The target is a bacterial proteinase inhibitor I42 chagasin domain-containing protein.

Target sequence: MGEKFKIALDSNPTTGYQWELSEPLDESIVKLIGSEYISDKPITIGSGGVEVWTFEAVGEGETEISMAYVRSWEKDVEPAQSKTLKVTVKNK

Starting antibody Fv, numbered sequentially along each chain: VH: EVQLVESGGGLVQPGGSLRLSCAASGFTSIRLEMHWVRQAPGKGLEWVAYINAHAGNTYYADSVKGRFTISADTSKNTAYLQMNSLRAEDTAVYYCARVDIALPYKDKALAYWGQGTLVTVSS VL: DIQMTQSPSSLSASVGDRVTITCRASQSIGNYLAWYQQKPGKAPKLLIYSATTLQSGVPSRFSGSRSGTDFTLTISSLQPEDFATYYCQQDYSGMIYTFGQGTKVEIK

Structure prediction before any mutation:
């Protein structure tokens, strides 16, 4: 309850791809706080990095966080990658 | 708290130029995506431009192509609209707006809006 | 370009009335449609996205539906704060958006 946790995801925005949520969050259990991008060093043409997504546990329960690696302008195209994280929040 | 604040509106003559700014605050994402939407006095909403500074994409409405340029400074969390060769029909309130990254990627509705900045093009 | 044809352009209604606003797309857009409310002097406010999903904090008297390329916004029991202009908007064409012309809901 009130705890924050992070997900780190490999990303290369020079390809047009980025990570996005693929399903609605259950906001009674978890909330999205924000995301960051940390580029690999040195920064060069075509270099990538890591997306770091931060969530906060806000209620008891079980839920899943589902994410997809997509190009934002492509409709009805299968994601290049997908990730699902199971989250259990307990109040002790 | 998410806020978008436009600035840079004003009165210009036809053929003139103006640069609008949209400063985002309360966002914890460095992924700057922004739309500009305008509304002429007494008229409806018209989409103008889009940028994804992270992925490097820009798109423009046909009515502004070649005259307007959207850009961004991700370090300042700010998007810009450079408006050149302005015409009377460009007179409008200009809003910046963005999607909510907490919504699934298929849902690109504009969840956040600024309060707008007025651009008047008149001799 | 995808065109969004909204009707009616205006309507008059009383508090408590059921109000229906329609929006027709010029081609198939799936559920890639949003509804916005705008009060005079204010920015638009998102009401519904994905044709039928209520935005957080929006009263349950608002609902959206789809039949093919026809989309409907319904206010089941109109309240004083609902007198505004309503816009539909497609987000099917990548990041190139199109708005309907708007429907003004006025007090009778």
């Amino acid at each position: 309850m009130g705890e924050k946790f992070k997900i780190a995801l490999d990303s290369n925005p020079t390809t047009g791809y980025q990570w996005e949520l693929s399903e609605p969050l259950d906001e009674s259990i978890v909330k999205l706080i924000g995301s960051e991008y940390i580029s690999d060093k040195p920064i060069t043409i075509g270099s990538g990095g890591v997306e770091v997504w931060t969530f906060e546990a806000v209620g008891e329960g079980e839920t899943e966080i589902s994410m997809a690696y997509v190009r934002s302008w492509e409709k009805d195209v299968e994601p290049a990658q997908s990730k699902t994280l199971k989250v259990t929040v307990k109040n002790k | 708290e998410v806020q978008l604040v436009e600035s840079g509106g004003g009165l210009v003559q036809p053929g003139g130029s103006l640069r609008l700014s949209c400063a985002a605050s309360g966002f914890t994402s460095i992924r700057l995506e922004m739309h500009w939407v305008r509304q002429a006095p007494g008229k409806g909403l018209e989409w103008v431009a889009y940028i994804n500074a992270h992925a490097g994409n820009t798109y423009y409405a046909d009515s502004v192509k070649g005259r307007f340029t959207i850009s961004a400074d991700t370090s300042k969390n700010t998007a810009y609209l450079q408006m050149n060769s302005l015409r009377a029909e460009d007179t409008a309130v200009y809003y910046c707006a963005r999607v909510d990254i907490a919504l699934p990627y298929k849902d690109k509705a504009l969840a956040y809006w600024g309060q707008g900045t007025l651009v008047t093009v008149s001799s | 370009d995808i065109q969004m044809t909204q009707s009616p352009s205006s309507l008059s209604a009383s508090v408590g009335d059921r109000v229906t606003i329609t929006c027709r797309a010029s081609q198939s857009i799936g559920n890639y449609l949003a509804w916005y409310q705008q009060k005079p002097g204010k920015a638009p406010k998102l009401l519904i996205y994905s044709a039928t999903t209520l935005q957080s904090g929006v009263p349950s008297r608002f609902s959206g539906s789809r039949s093919g390329t026809d989309f409907t916004l319904t206010i089941s029991s109109l309240q004083p704060e609902d007198f505004a202009t309503y816009y539909c908007q497609q987000d099917y064409s990548g990041m190139i958006y199109t708005f309907g012309q708007g429907t003004k809901v006025e007090i009778k």

All structures and outcomes here are computed predictions, not laboratory measurements.

What happens with VH Tyr50Lys + Leu103Phe, when the original residues only graze target Ser72 and Leu21, respectively?

Result: Predicted affinity is lower, and no reliable bound structure emerges. The sparse original contacts do not explain the loss.

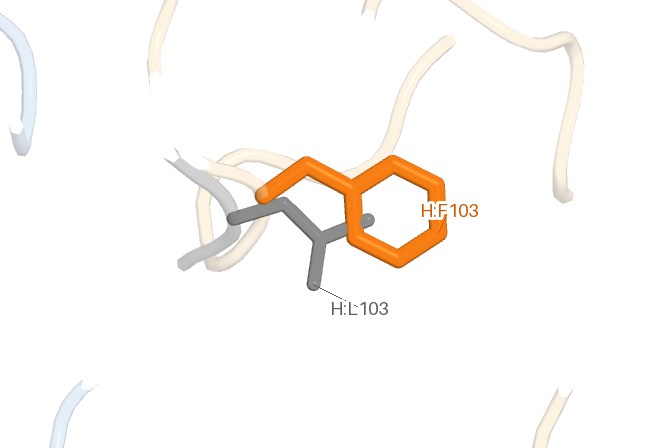
VH Leu103Phe has no target residue near enough to draw; close-ups show old side chains in gray, new ones in orange and target residues in blue. In every panel, a dashed line is a polar contact in that particular model; the description keeps to bonds found in a majority of the models.

In CDR-H3, VH Pro104 rests on target Ser22, Glu23 and Pro24. VH Tyr105 packs against target Glu20, Ser22, Ala68 and Val70 and forms a backbone hydrogen bond with Leu21. What does Pro104Glu + Tyr105His do?

Result: The pair is predicted to impair binding, leaving the complex uncertain. Glutamate may be repelled by the acidic surroundings, and histidine offers less packing surface.

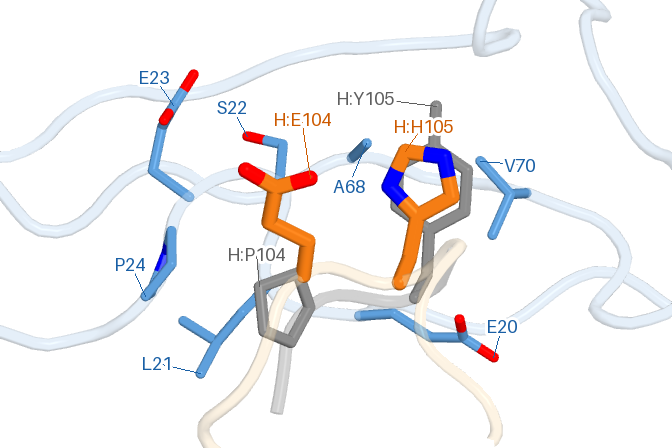
VH Pro104Glu + Tyr105His, with target Glu20 through Pro24, Ala68 and Val70.

VH Asn52 hydrogen-bonds to target Gln18, and VH Ala55 touches target Gly16. How does changing these and the same tyrosine, in VH Asn52His + Ala55Val + Tyr105Val, fare?

Result: This is a predicted loss, again without a dependable structure. Losing the hydrogen bond or the aromatic ring could be responsible.

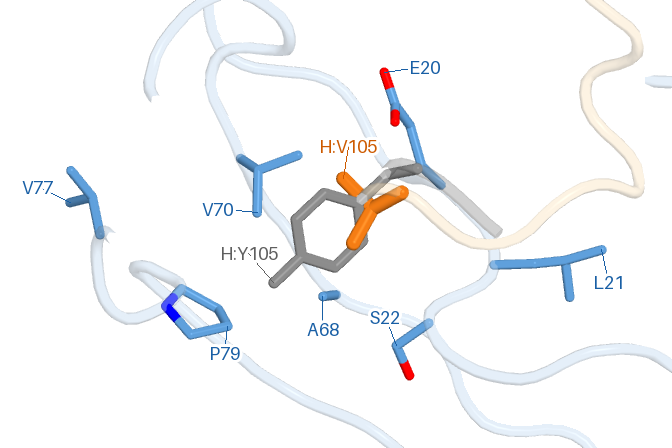
VH Tyr105Val, with target residues including Glu20, Ala68 and Val70.

What about VH His54Val + Pro104Asn, which replaces the rings lying against target Pro13 and Tyr37 and against Ser22 through Pro24?

Result: Predicted affinity falls, and the binder cannot be placed with confidence. Either ring may supply useful packing, and proline may also stiffen its loop.

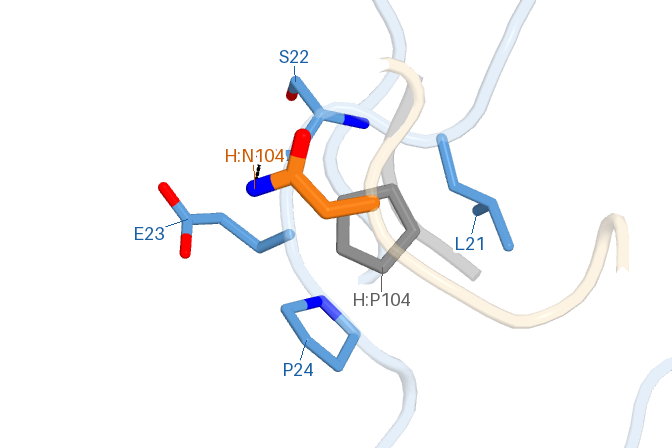
VH Pro104Asn, with target Leu21 through Pro24.

VH Ser29 hydrogen-bonds to target Ser35, and VH Glu33 to target Gln18. What follows from Ser29Asn + Glu33Leu?

Result: The substitutions are predicted to impair binding. Asn29 merely touches Ser35 and Leu33 has no stable contact, so the two missing hydrogen bonds are a plausible cause.

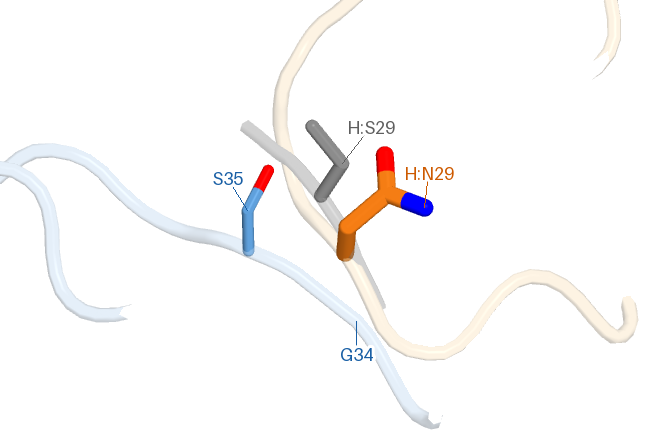
VH Ser29Asn, with target Gly34 and Ser35.

VH Arg31 packs on target Gln18 and Trp53, hydrogen-bonds to the Trp19 backbone and forms a salt bridge with Glu51. VH Ala55 touches target Gly16, while VL Ser93 has no stable contact. What does VH Arg31Tyr + VH Ala55Val + VL Ser93Glu bring?

Result: It brings a predicted gain and becomes the baseline. Val55 reaches target Pro13, Gly16 and Gln18, Tyr31 retains only the Gln18 packing, and Glu93 stays unengaged. VH Glu33 loses its hydrogen bond. Valine's wider coverage may help, but no substitution is isolated.

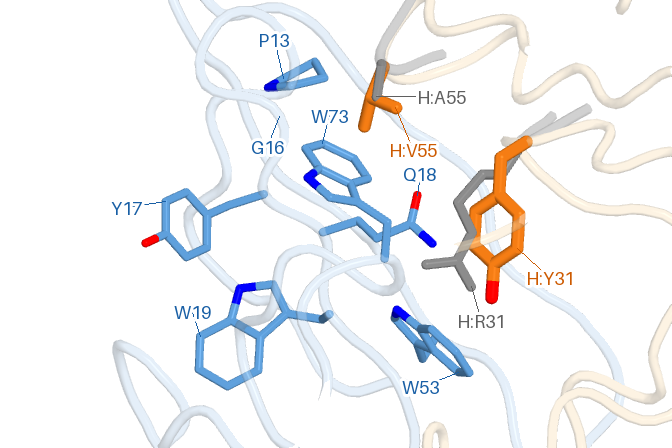
VH Arg31Tyr + Ala55Val, with target residues including Pro13, Gly16, Gln18 and Trp53.

VH Ala102 sits against target Leu32. What is the effect of Ala102Leu?

Result: Leucine is predicted to improve binding and joins the baseline. It touches the same Leu32, probably burying more nonpolar surface, although VH Phe27 loses contact with target Ile33.

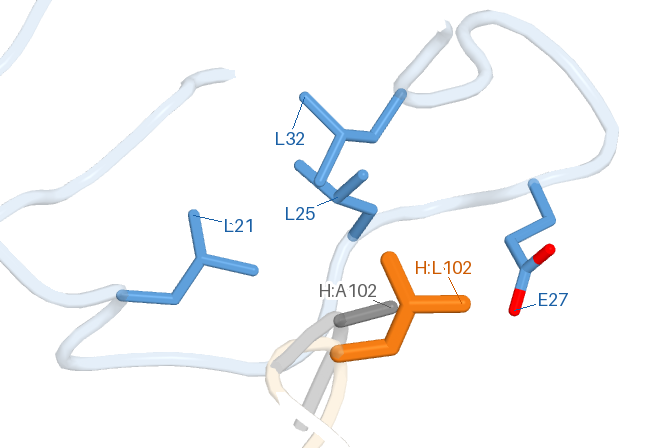
VH Ala102Leu, with target Leu21, Leu25, Glu27 and Leu32.

In this baseline, VH Tyr31 packs on target Gln18, Glu51 and Trp53 and hydrogen-bonds to Glu51 and the Trp19 backbone. VH Tyr59 and Leu103 just brush target Trp73 and Leu21, respectively. How does VH Tyr31Arg + Tyr59Pro + Leu103Tyr compare?

Result: Predicted affinity is much lower. Arg31 regains its original contacts, Pro59 makes no lasting ones, and Tyr103 packs on target Glu23 and Pro24. VH His54 loses target Pro13 and Tyr37, and VH Pro104 loses Pro24. Proline may distort CDR-H2 while Tyr103 crowds its neighbor.

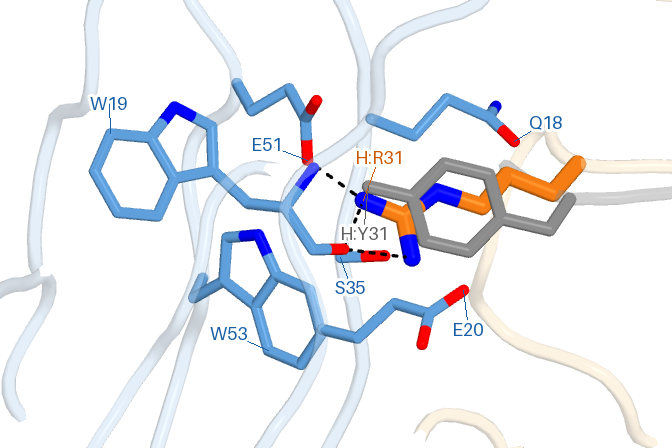
VH Tyr31Arg, with target residues including Gln18, Trp19, Glu51 and Trp53.

VL Tyr32 lies against target Lys75 and Asp76, hydrogen-bonding to the latter. What does Tyr32Met change?

Result: The trial gives a predicted loss. Methionine keeps only the Lys75 contact, suggesting that tyrosine's hydroxyl and ring help hold Asp76.

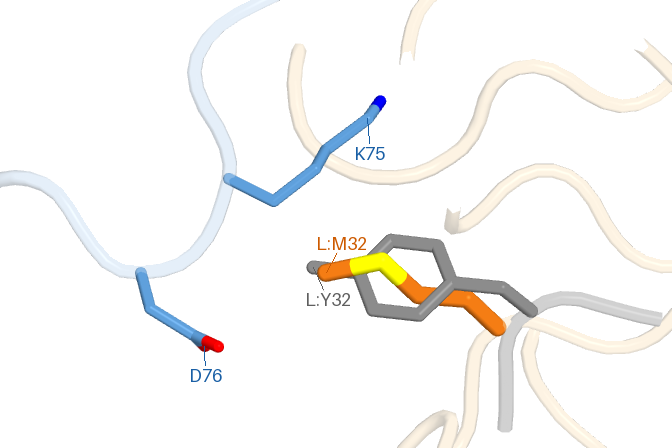
VL Tyr32Met, with target Lys75 and Asp76.

VL Tyr97 has no consistent target contact. What happens with Tyr97Leu?

Result: Predicted affinity is essentially unchanged, and the baseline stays. Leucine makes no stable contact either. VH Thr28 gains packing on target Ile33 while VH Tyr31 loses Trp53, changes that may cancel.

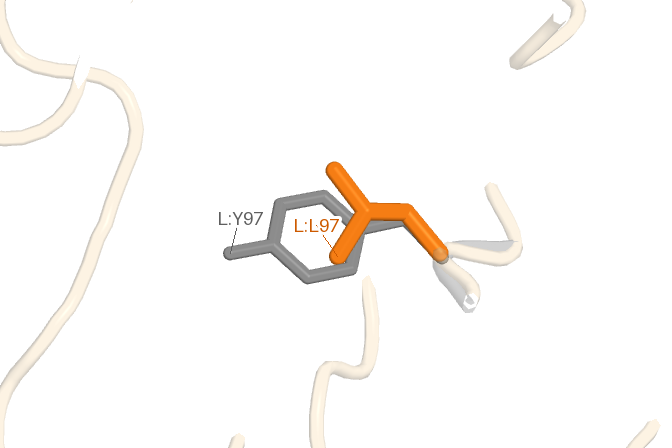
VL Tyr97Leu, with no target residue near enough to draw.

VH Ser29 now only skims target Ser35, VH Val55 covers target Pro13, Gly16 and Gln18, and VH Leu102 meets target Leu32. What comes of Ser29Phe + Val55Gly + Leu102Ala?

Result: A large predicted loss follows. Phe29 reaches Leu32 and Gly34, Gly55 only grazes Pro13, and Ala102 still touches Leu32. VL Tyr32 loses its hydrogen bond to target Asp76. Shrinking position 102 undoes an earlier predicted gain and probably contributes, as may the lost packing at 55.

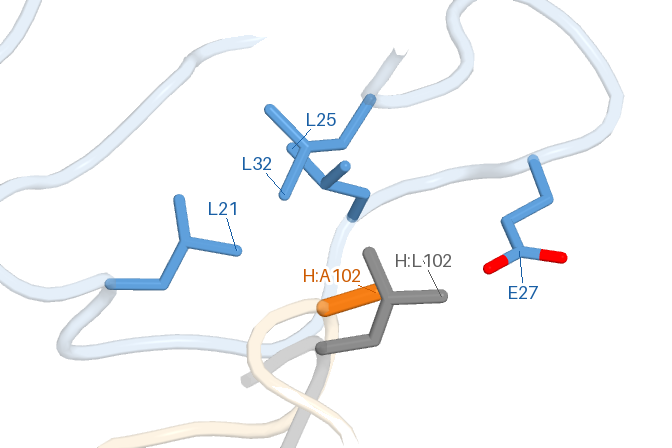
VH Leu102Ala, with target Leu21, Leu25, Glu27 and Leu32.

VH Tyr105 still spans target Glu20, Ser22, Ala68 and Val70. How does Tyr105Arg fare?

Result: Arginine is predicted to impair binding. It keeps Glu20, Val70 and the Leu21 backbone bond and adds a hydrogen bond to the target Val77 backbone. However, it loses Ala68 and Ser22, and VH Pro104 also loses Ser22. A broad ring seems to suit this partly nonpolar patch better than a flexible, charged chain.

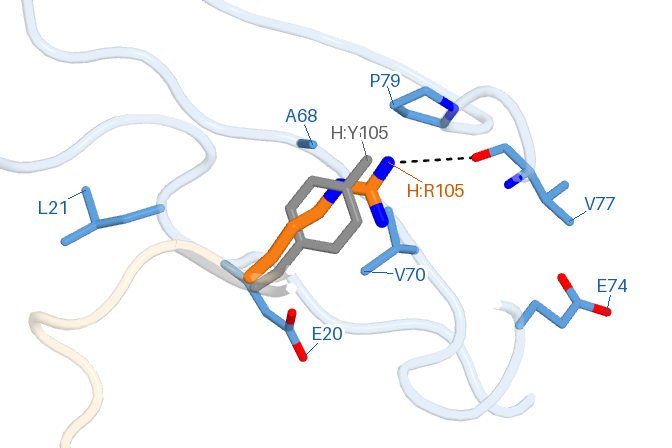
VH Tyr105Arg, with target residues including Glu20, Ala68, Val70 and Val77.

VL Met95 touches target Trp73, while VL Tyr97 has no stable partner. What does Met95Pro + Tyr97Leu do?

Result: Predicted affinity is higher, and both substitutions enter the baseline. Pro95 and Leu97 pack on Trp73, as do VH His35 and Tyr50, the latter also hydrogen-bonding to it. VH Asn57 lets go of it. Since Tyr97Leu alone was neutral, proline appears necessary, perhaps shaping CDR-L3 so that the two chains enclose the tryptophan.

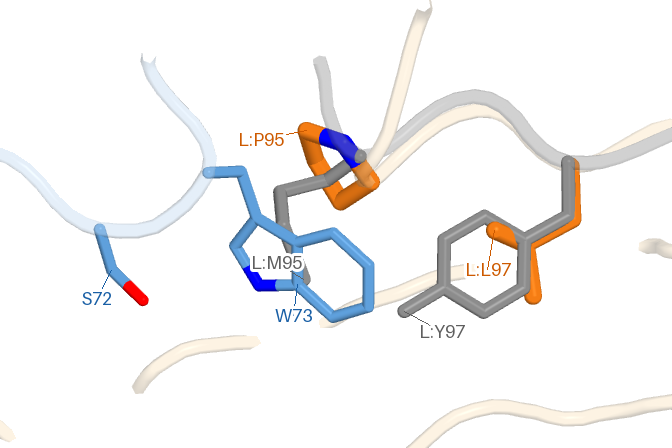
VL Met95Pro + Tyr97Leu, with target Ser72 and Trp73.

VH Lys108 forms a salt bridge with target Glu20, hydrogen-bonds to Ser72 and packs on Trp73. What is the effect of Lys108His?

Result: Predicted affinity drops sharply. Histidine keeps only the Ser72 bond, probably because it is shorter and mostly uncharged. Contacts also shift elsewhere: some are gained, but VH Thr28 and Ile30 lose hydrogen bonds to the backbone of target Ile33 and Ser35.

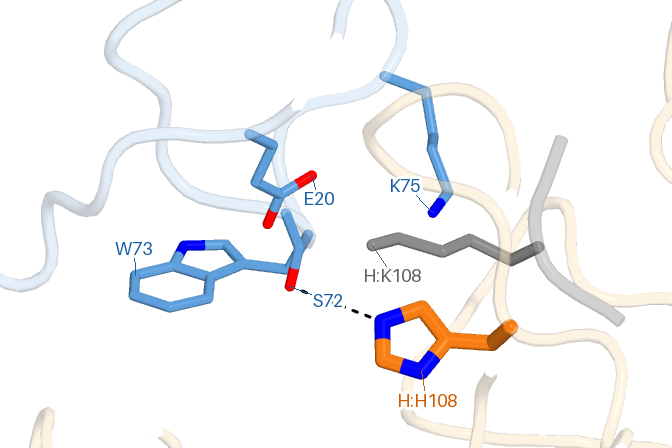
VH Lys108His, with target Glu20, Ser72, Trp73 and Lys75.

VH Val55 rests on target Pro13 and Gly16. What happens with Val55Trp?

Result: This is a predicted loss, so valine stays. Tryptophan keeps both contacts and adds target Thr15, but VH Ser29 loses its hydrogen bond to target Ser35. The bulky ring may nudge the binder out of position.

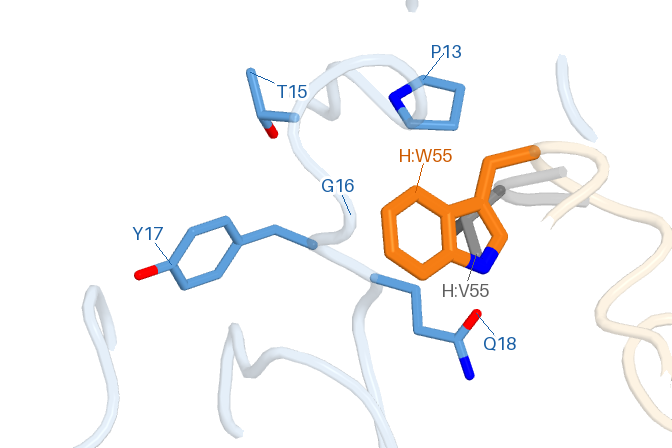
VH Val55Trp, with target residues including Pro13, Thr15 and Gly16.

The best design overall carries VH Arg31Tyr + Ala55Val + Ala102Leu and VL Ser93Glu + Met95Pro + Tyr97Leu. Its predicted affinity is far higher than at the start, and its interface is modelled with confidence.

Final sequence: VH: EVQLVESGGGLVQPGGSLRLSCAASGFTSIYLEMHWVRQAPGKGLEWVAYINAHVGNTYYADSVKGRFTISADTSKNTAYLQMNSLRAEDTAVYYCARVDILLPYKDKALAYWGQGTLVTVSS VL: DIQMTQSPSSLSASVGDRVTITCRASQSIGNYLAWYQQKPGKAPKLLIYSATTLQSGVPSRFSGSRSGTDFTLTISSLQPEDFATYYCQQDYEGPILTFGQGTKVEIK

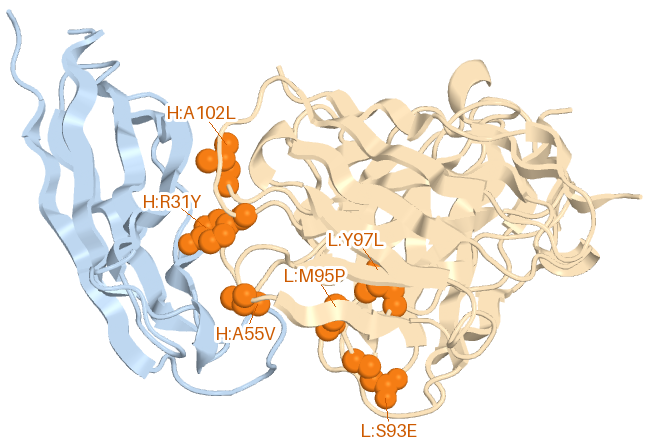
The final complex, with the target in pale blue, the binder in pale orange and side chains that differ from the start as orange spheres.

What does this target want from a binder?

The predictions favor a long, positive side chain at VH 108 for target Glu20, and tyrosines at VH 105 over target Ala68 and Val70 and at VL 32 beside target Asp76. They also favor leucine at VH 102 against target Leu32, and a pocket for target Trp73 lined by VL Pro95 and Leu97 with VH His35 and Tyr50.

Compact, nonpolar valine suits VH 55 near target Pro13. On less direct evidence, keep the packing of VH Tyr31, His54 and Pro104, the hydrogen bond from VH Asn52 to target Gln18, and those from VH 28 through 30 to the target strand around Ser35. Avoid removing the charge at VH 108, replacing the tyrosines at VH 105 or VL 32, shrinking VH 102, or putting a very bulky residue at VH 55.